User: What is the target, and what are the starting sequences?

Model: It is a bacterial HEPN domain-containing protein, possibly just one domain, and the binder is a nanobody. All structures and binding effects here are computed, and none is measured.

User: The target sequence is MNGSERDPLDPPLWLDDAEEDLRAALLFQERKDFAPRHACWYALQSAEKWLKGLTVLDQRTHQRTHNLRDLLPESADLSVSGADLDHLTAVGVAGRYPDAGSPPTFEDARRAVGLAGTIYDLVAAEFERRGAIN

The starting nanobody is QVQLQESGGGLVQAGGSLRLSCAASGYTSSINWMGWYRQAPGKEREFVAAIGRLGLALYADSVKGRFTISRDNAKNTVYLQMNSLKPEDTAVYYCAASSGLFSTDPYWGQGTQVTVSS

The two are predicted to dock like this:
């Protein structure tokens, strides 16, 4: 198998991309010479891809959205609160539009990366429980 | 309550290697992330590396490629293999354990000194 064949219906490929986004979020969080919104954006991207991987595993149509609540599958027992998902969604898209309030802070970025890591824990455990990661 | 015990610190010449260990005991079932922070004199504690329960390893940019974190879930132990050590790696290294990545209230070990001489 070569790396040029990417099947969006292959759940492990979503996890690989989500992991790369989480690593990028951490890198931007550590670079104090970059605005915090970059780390927040990649944290959101990572969380989306973790959740889209669950959607593909359930063989359901996923929405093209940045709203994490819309991506949360009903079949998963995820303990992340809706408020946490709303916060990550908000800080992840903040700064894309100039009419918003205050831009994300470094604490927002730290919290966003942490939430993306929490979502990784829950999604990866669910993949393992279902035998989808070998 | 979780207790963390670090070991493996010491004095090493630049370019050398050390392996840190941190064993967790007590009520460990809620621990998803284990990792390492470090603090040099006069500086704030900074993230070094963390590893999730299912094996995802994350590194600070300053140590990427030189340090490797690993975890033995059967022993509730995390390891930090530190290669190509530099004088700027000199610090007290703290083990941390938490339910979430970058939790505001992790469990902390007592710390182990790593000193890298030039």
């Amino acid at each position: 198998m070569n790396g040029s064949e990417r099947d969006p219906l292959d759940p492990p490929l979503w996890l690989d991309d989500a992991e790369e986004d989480l690593r990028a979020a951490l890198l931007f969080q550590e670079r104090k010479d970059f605005a915090p919104r970059h780390a927040c954006w990649y944290a959101l991207q990572s969380a989306e891809k973790w959740l889209k991987g669950l959607t593909v595993l359930d063989q359901r149509t996923h929405q093209r959205t940045h709203n994490l609540r819309d991506l949360l599958p009903e079949s998963a027992d995820l303990s992340v609160s809706g408020a946490d998902l709303d916060h990550l969604t908000a800080v992840g898209v903040a700064g894309r539009y100039p009419d918003a309030g205050s831009p994300p802070t470094f604490e927002d970025a730290r919290r966003a990366v942490g939430l993306a890591g929490t979502i990784y824990d829950l999604v990866a455990a669910e993949f393992e429980r279902r035998g989808a990661i070998n | 309550q979780v207790q963390l015990q670090e070991s493996g610190g010491g004095l090493v010449q630049a370019g050398g290697s050390l392996r840190l260990s941190c064993a967790a005991s007590g009520y460990t079932s809620s621990i998803n992330w284990m990792g390492w922070y470090r603090q040099a004199p006069g500086k704030e504690r900074e993230f070094v590396a963390a590893i999730g329960r299912l094996g995802l390893a994350l590194y600070a940019d300053s140590v990427k490629g030189r340090f490797t974190i690993s975890r033995d879930n059967a022993k509730n132990t995390v390891y930090l293999q530190m290669n190509s050590l530099k004088p700027e790696d000199t610090a007290v290294y703290y083990c941390a354990a938490s339910s979430g990545l970058f939790s505001t209230d992790p469990y902390w070990g007592q710390g182990t000194q790593v000193t890298v001489s030039s």

Where is the site?

Model: It lies on the target's helices, spanning E19 to E30 and E107 to A125, where nonpolar patches mix with charged side chains. Numbering is sequential along each chain, without an antibody scheme. Each design makes substitutions in the incumbent, the best nanobody so far.

User: If we make L54V+A57S, do we lose affinity?

Model: No, predicted affinity is kept, and the incumbent stays. In CDR2, V54 covers target A124 and A125 as leucine does, and adds E128. Position 57 hydrogen-bonds to target R23 through its backbone, which serine does as readily as alanine.

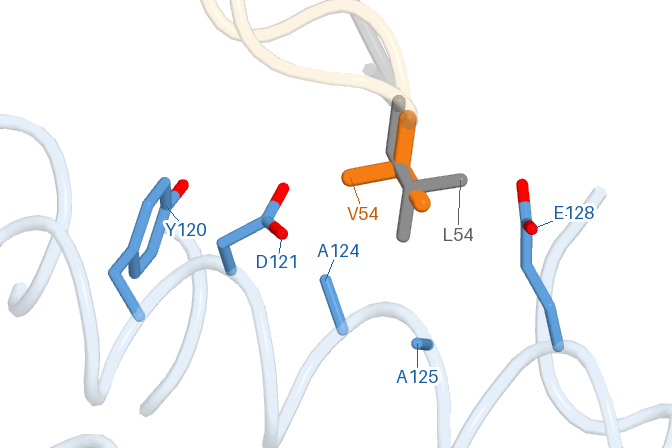
L54V is shown near target A124, A125 and E128, with the old side chain gray, the new one orange and target residues blue. Only one of the repeated predictions is pictured each time, with dashes for its possible hydrogen bonds; the description keeps to bonds found in a majority of the models.

User: Would the binder bind better or worse after F102T+S103F?

Model: Far worse, apparently, with no reliable pose predicted. F102 in CDR3 rests against target L26, Q29, R110 and V113, while S103 has no steady contact. Threonine probably cannot replace that broad ring, though the added bulk at 103 may also hurt.

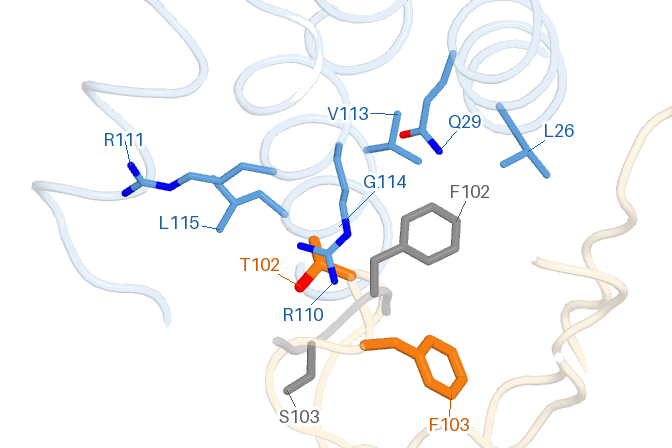
F102T+S103F is overlaid on the incumbent's pose near target L26, R110 and V113.

User: Can G55F+Y59L be regarded as beneficial for engaging the target?

Model: No, it is predicted to be strongly detrimental, leaving no dependable pose. In CDR2, G55 only grazes target Y120, and Y59 grazes L26 and E30. Such light contacts explain little, but glycine may allow a turn that phenylalanine resists.

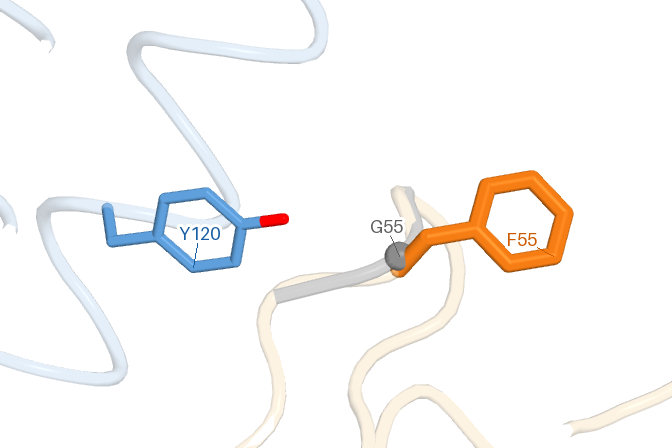
G55F is overlaid on the incumbent's pose beside target Y120.

User: Classify the effect of L54G+F102Y on affinity: enhancing, neutral or detrimental?

Model: Severely detrimental in the prediction, with no settled placement. Glycine removes the side chain covering target A124 and A125, while tyrosine brings a hydroxyl toward the patch around L26 and V113. Either could be responsible.

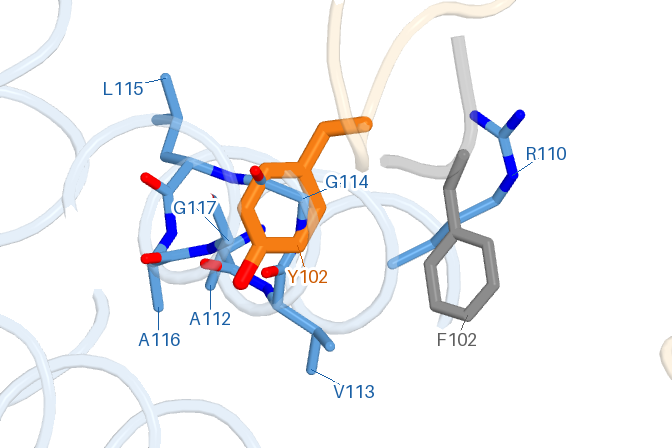
F102Y is overlaid on the incumbent's pose near target R110, V113 and G114.

User: Does N32R+S99K+S103D cost us affinity?

Model: No, modelled affinity is similar, so the incumbent remains. In CDR1, R32 adds a salt bridge to the contact N32 makes with target D121, but neighboring W33 loses its hydrogen bond there. In CDR3, K99 gives up a faint touch on D121, and D103 brushes target R110. Gains and losses may cancel.

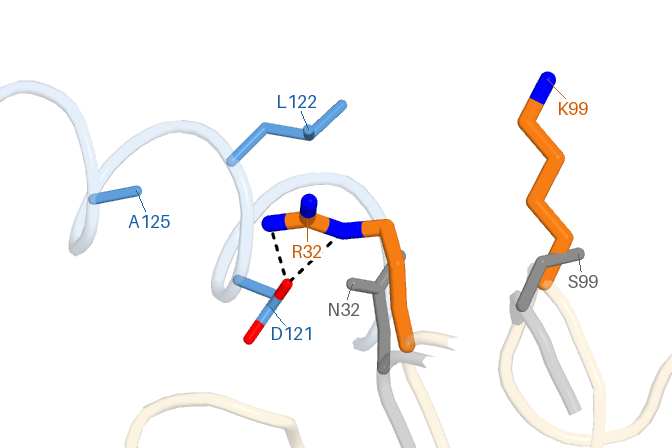
N32R and S99K are shown with target D121, L122 and A125.

User: Is binding better or worse after G52H+L56I?

Model: Much worse, by prediction, and the pose becomes uncertain. In CDR2, G52 skims target Y120 and D121, perhaps leaving no room for histidine. L56 lies against target E19 and Y120, with a backbone hydrogen bond to Y120 that isoleucine's earlier branching might disturb.

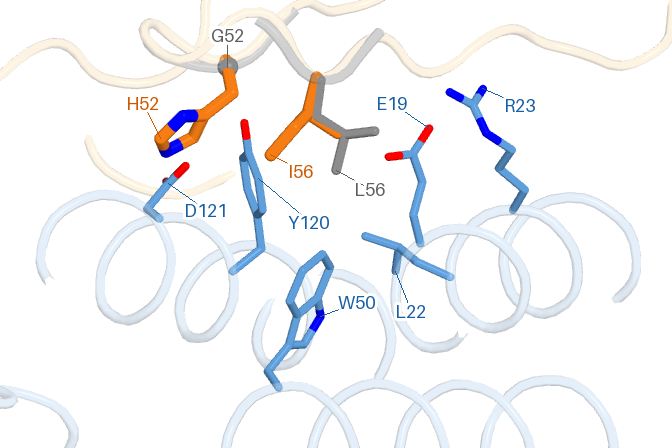
G52H+L56I is overlaid on the incumbent's pose near target E19, Y120 and D121.

User: Is L54G+F102L beneficial?

Model: No, it is computed to be highly detrimental, without a trustworthy pose. Leucine keeps 102 nonpolar but lacks the flat ring that meets target L26 and V113. Since L54G accompanies both this and F102Y, neither substitution at 102 can be judged alone.

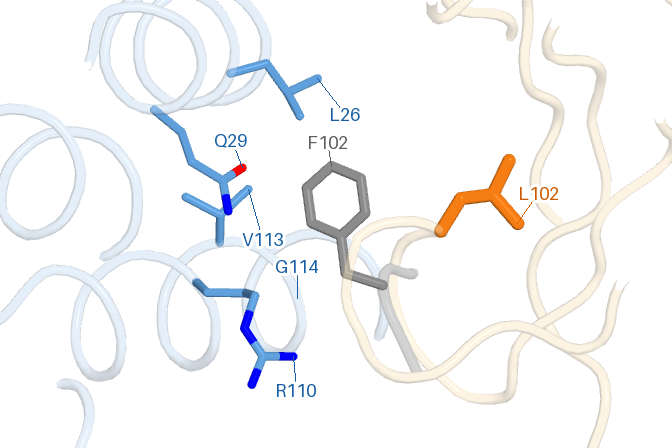
F102L is shown with target L26, R110 and V113.

User: How would you classify L56G+A57L?

Model: Strongly detrimental in the model, which finds no convincing pose. Glycine strips away the packing on target E19 and Y120, and leucine may crowd the backbone bond from 57 to target R23.

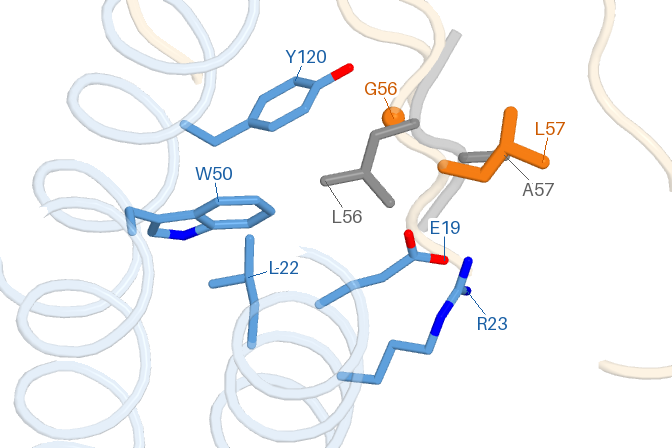
L56G+A57L is overlaid on the incumbent's pose near target E19, R23 and Y120.

User: If we make N32R+T104D, do we lose affinity?

Model: No, we gain predicted affinity, and this becomes the incumbent. R32 lies against target D121 as asparagine does, here without a salt bridge. In CDR3, T104 has no steady partner, whereas D104 pairs with target R110, despite the like charge of E107 nearby. That pairing plausibly helps, although the two substitutions are not separated.

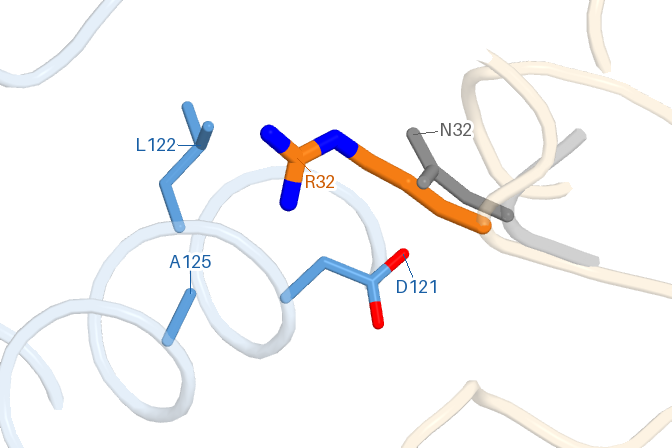
N32R is shown with target D121, L122 and A125.

User: Would it bind better or worse after G100S+P106L?

Model: Far worse, apparently, as no firm pose is predicted. G100 only brushes target T118, and P106 has no steady contact, so lost contacts hardly explain it. Glycine and proline may instead set the shape of CDR3.

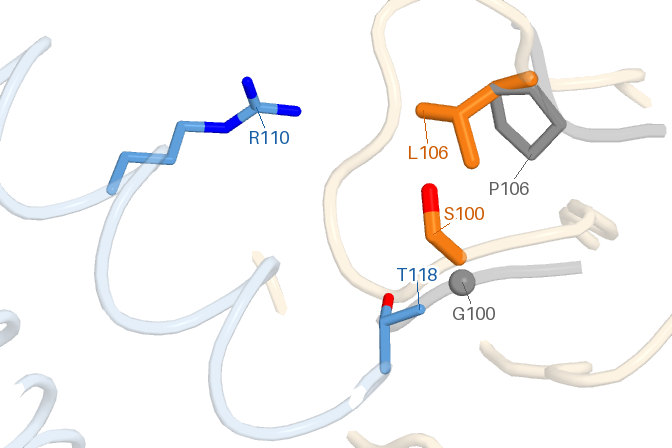
G100S+P106L is shown with target R110 and T118.

User: Can G100L+F102E be considered beneficial?

Model: No, it is predicted to be very detrimental, with no clear pose. The incumbent's F102 contacts target L26, R110, V113 and G114, and its backbone bonds to R110. Glutamate might suit the arginine but would put charge against the nonpolar residues. Leucine at 100 could also crowd target T118.

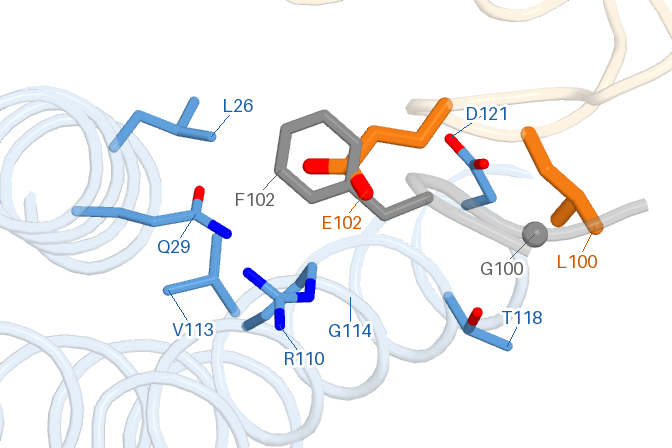
G100L+F102E is shown with target L26, R110, V113 and T118.

User: Is S99R+G100S enhancing, neutral or detrimental?

Model: Detrimental in the prediction, though a pose survives. R99 trades serine's faint contact with target D121 for one with S79, and S100 grazes T118 as glycine does. These shifts leave the decline unexplained, but suggest that G100S alone does not account for the earlier collapse with P106L.

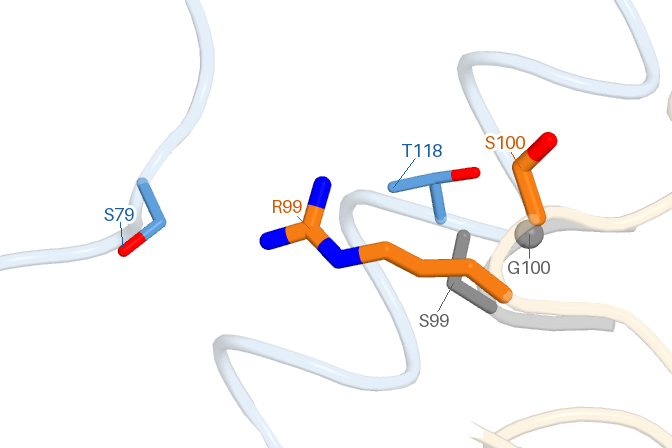
S99R+G100S is shown with target S79 and T118.

User: Do we lose affinity with W33T+G52F?

Model: Yes, predicted affinity falls sharply, and no credible pose remains. W33 spreads over target G117, Y120 and D121 and hydrogen-bonds to D121, a span threonine cannot cover. Phenylalanine at 52, like histidine before, may be too large so near D121.

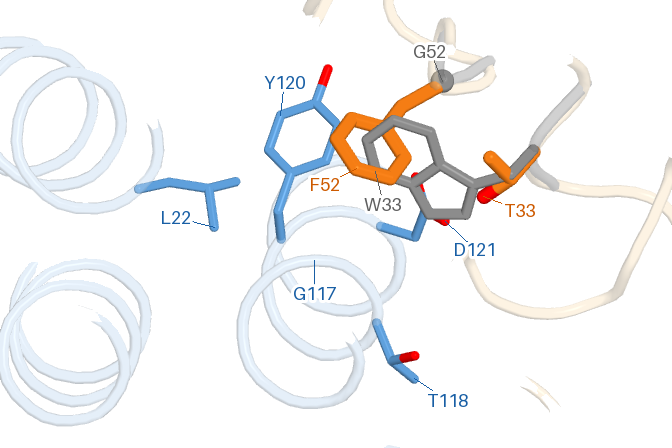
W33T+G52F is overlaid on the incumbent's pose near target G117, Y120 and D121.

User: Would binding be better or worse after L54F+S103D?

Model: Better, according to the model, making this the incumbent. Where L54 now meets only target A124, the larger F54 also reaches A125 and E128. D103 skims target R110 as serine does, though its charge may suit that neighbor. R32 gains a salt bridge to target D121, while W33 loses both its packing and its hydrogen bond there. Neither substitution can take sole credit.

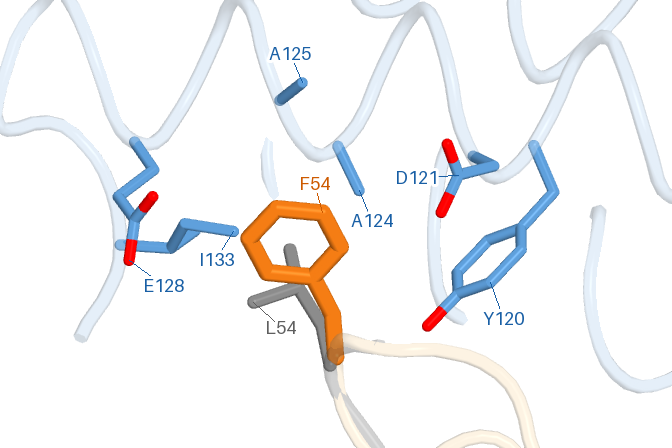
L54F is shown with target A124, A125 and E128.

User: Does R53I+D104P benefit engagement?

Model: No, it is expected to be severely detrimental, with no assured pose. It removes two salt bridges, from R53 in CDR2 to target D121 and from D104 to target R110. Neither replacement carries a charge, and proline may also distort CDR3.

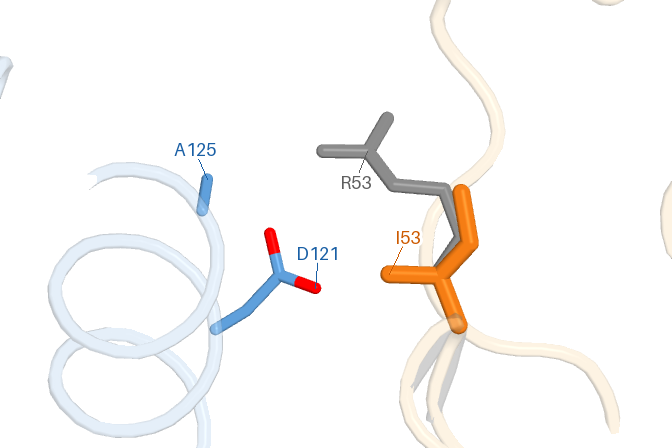
R53I is overlaid on the incumbent's pose near target D121 and A125.

User: How would you classify F54A+A57S+Y59W?

Model: Enhancing, by prediction, so it takes over as incumbent. A54 gives up target A124, A125 and E128 to sit against D121, which now hydrogen-bonds to the backbones of both A54 and R53. The smaller side chain may let CDR2 settle closer. S57 keeps the backbone bond to target R23, and W59 packs against that arginine, a good partner for a broad ring, whereas Y59 only grazes L26 and E30. W33 regains target D121 but leaves Y120. The credit belongs to the combination.

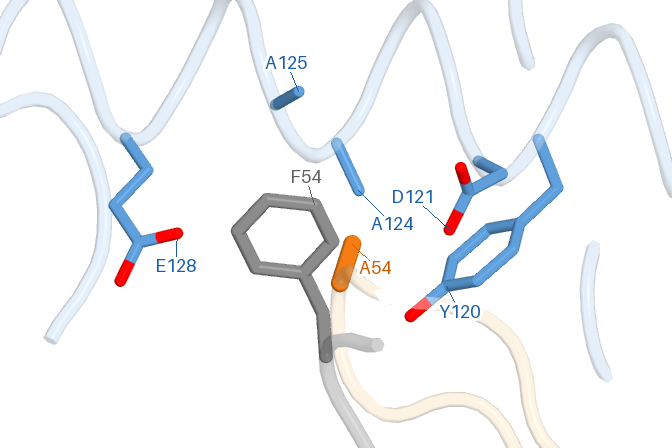
F54A is shown with target D121, A124, A125 and E128.

User: If we make A54L+W59Y+P106Y, do we lose affinity?

Model: Yes, computed affinity drops steeply, with no reliable pose. A54's contacts with target D121 and W59's with R23 are both at stake, yet leucine and tyrosine are tolerated there in earlier incumbents. That casts suspicion on replacing P106, which lacks steady contacts but may support the loop.

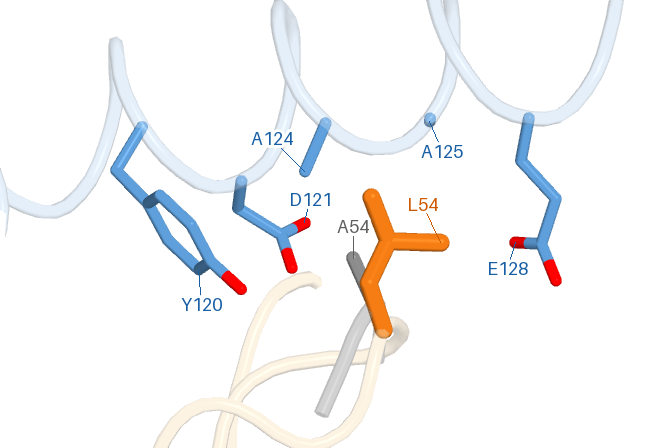
A54L is overlaid on the incumbent's pose near target D121, A124 and A125.

User: Would it bind better or worse after L58W+L101H?

Model: Far worse, apparently, with the predicted placement in doubt. L58 in CDR2 meets target L22, where tryptophan may not fit. L101 in CDR3 lies over target G114 and G117, with a backbone bond to T118. Those glycines expose a flat helix surface that probably suits leucine better than polar histidine.

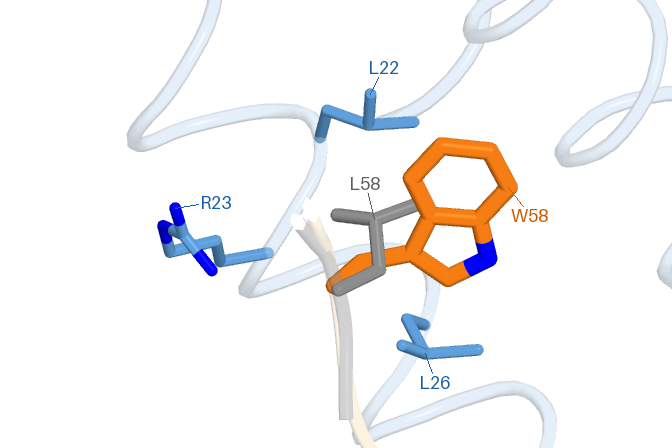
L58W is overlaid on the incumbent's pose near target L22, R23 and L26.

User: Which design is best overall, and what does this target want?

Model: The best carries N32R+L54A+A57S+Y59W+S103D+T104D relative to the start. It is predicted to bind far better than the starting nanobody, with moderate confidence in its interface.

Its sequence is QVQLQESGGGLVQAGGSLRLSCAASGYTSSIRWMGWYRQAPGKEREFVAAIGRAGLSLWADSVKGRFTISRDNAKNTVYLQMNSLKPEDTAVYYCAASSGLFDDDPYWGQGTQVTVSS

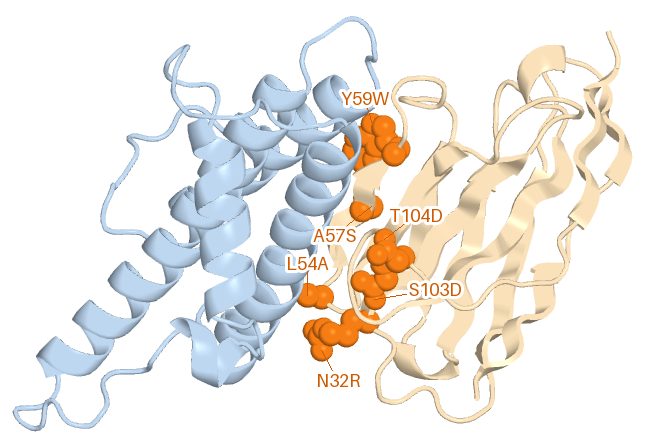
The final complex shows the target pale blue, the binder pale orange and side chains differing from the start as orange spheres.

The predictions favor a nonpolar center: binder W33 and L101 over target G117, F102 against L26 and V113, L58 on L22, and L56 on E19 and Y120. From the framework, F47 meets target L26, and D61 meets L27 and E30.

Around that center they favor complementary charges, with binder R32 at target D121 and D104 between R110 and R111. Binder 53 and 54 offer backbone bonds to D121, while a small residue at 57 and an aromatic at 59 engage target R23. Position 54 accommodates several nonpolar sizes, with alanine in the best design.

They disfavor shrinking binder W33, L56 or F102, enlarging G52, G55 or G100, putting glycine at 54, replacing L58, L101 or P106, and removing the charges at 53 and 104. Because every design combines substitutions, each of these preferences is an inference.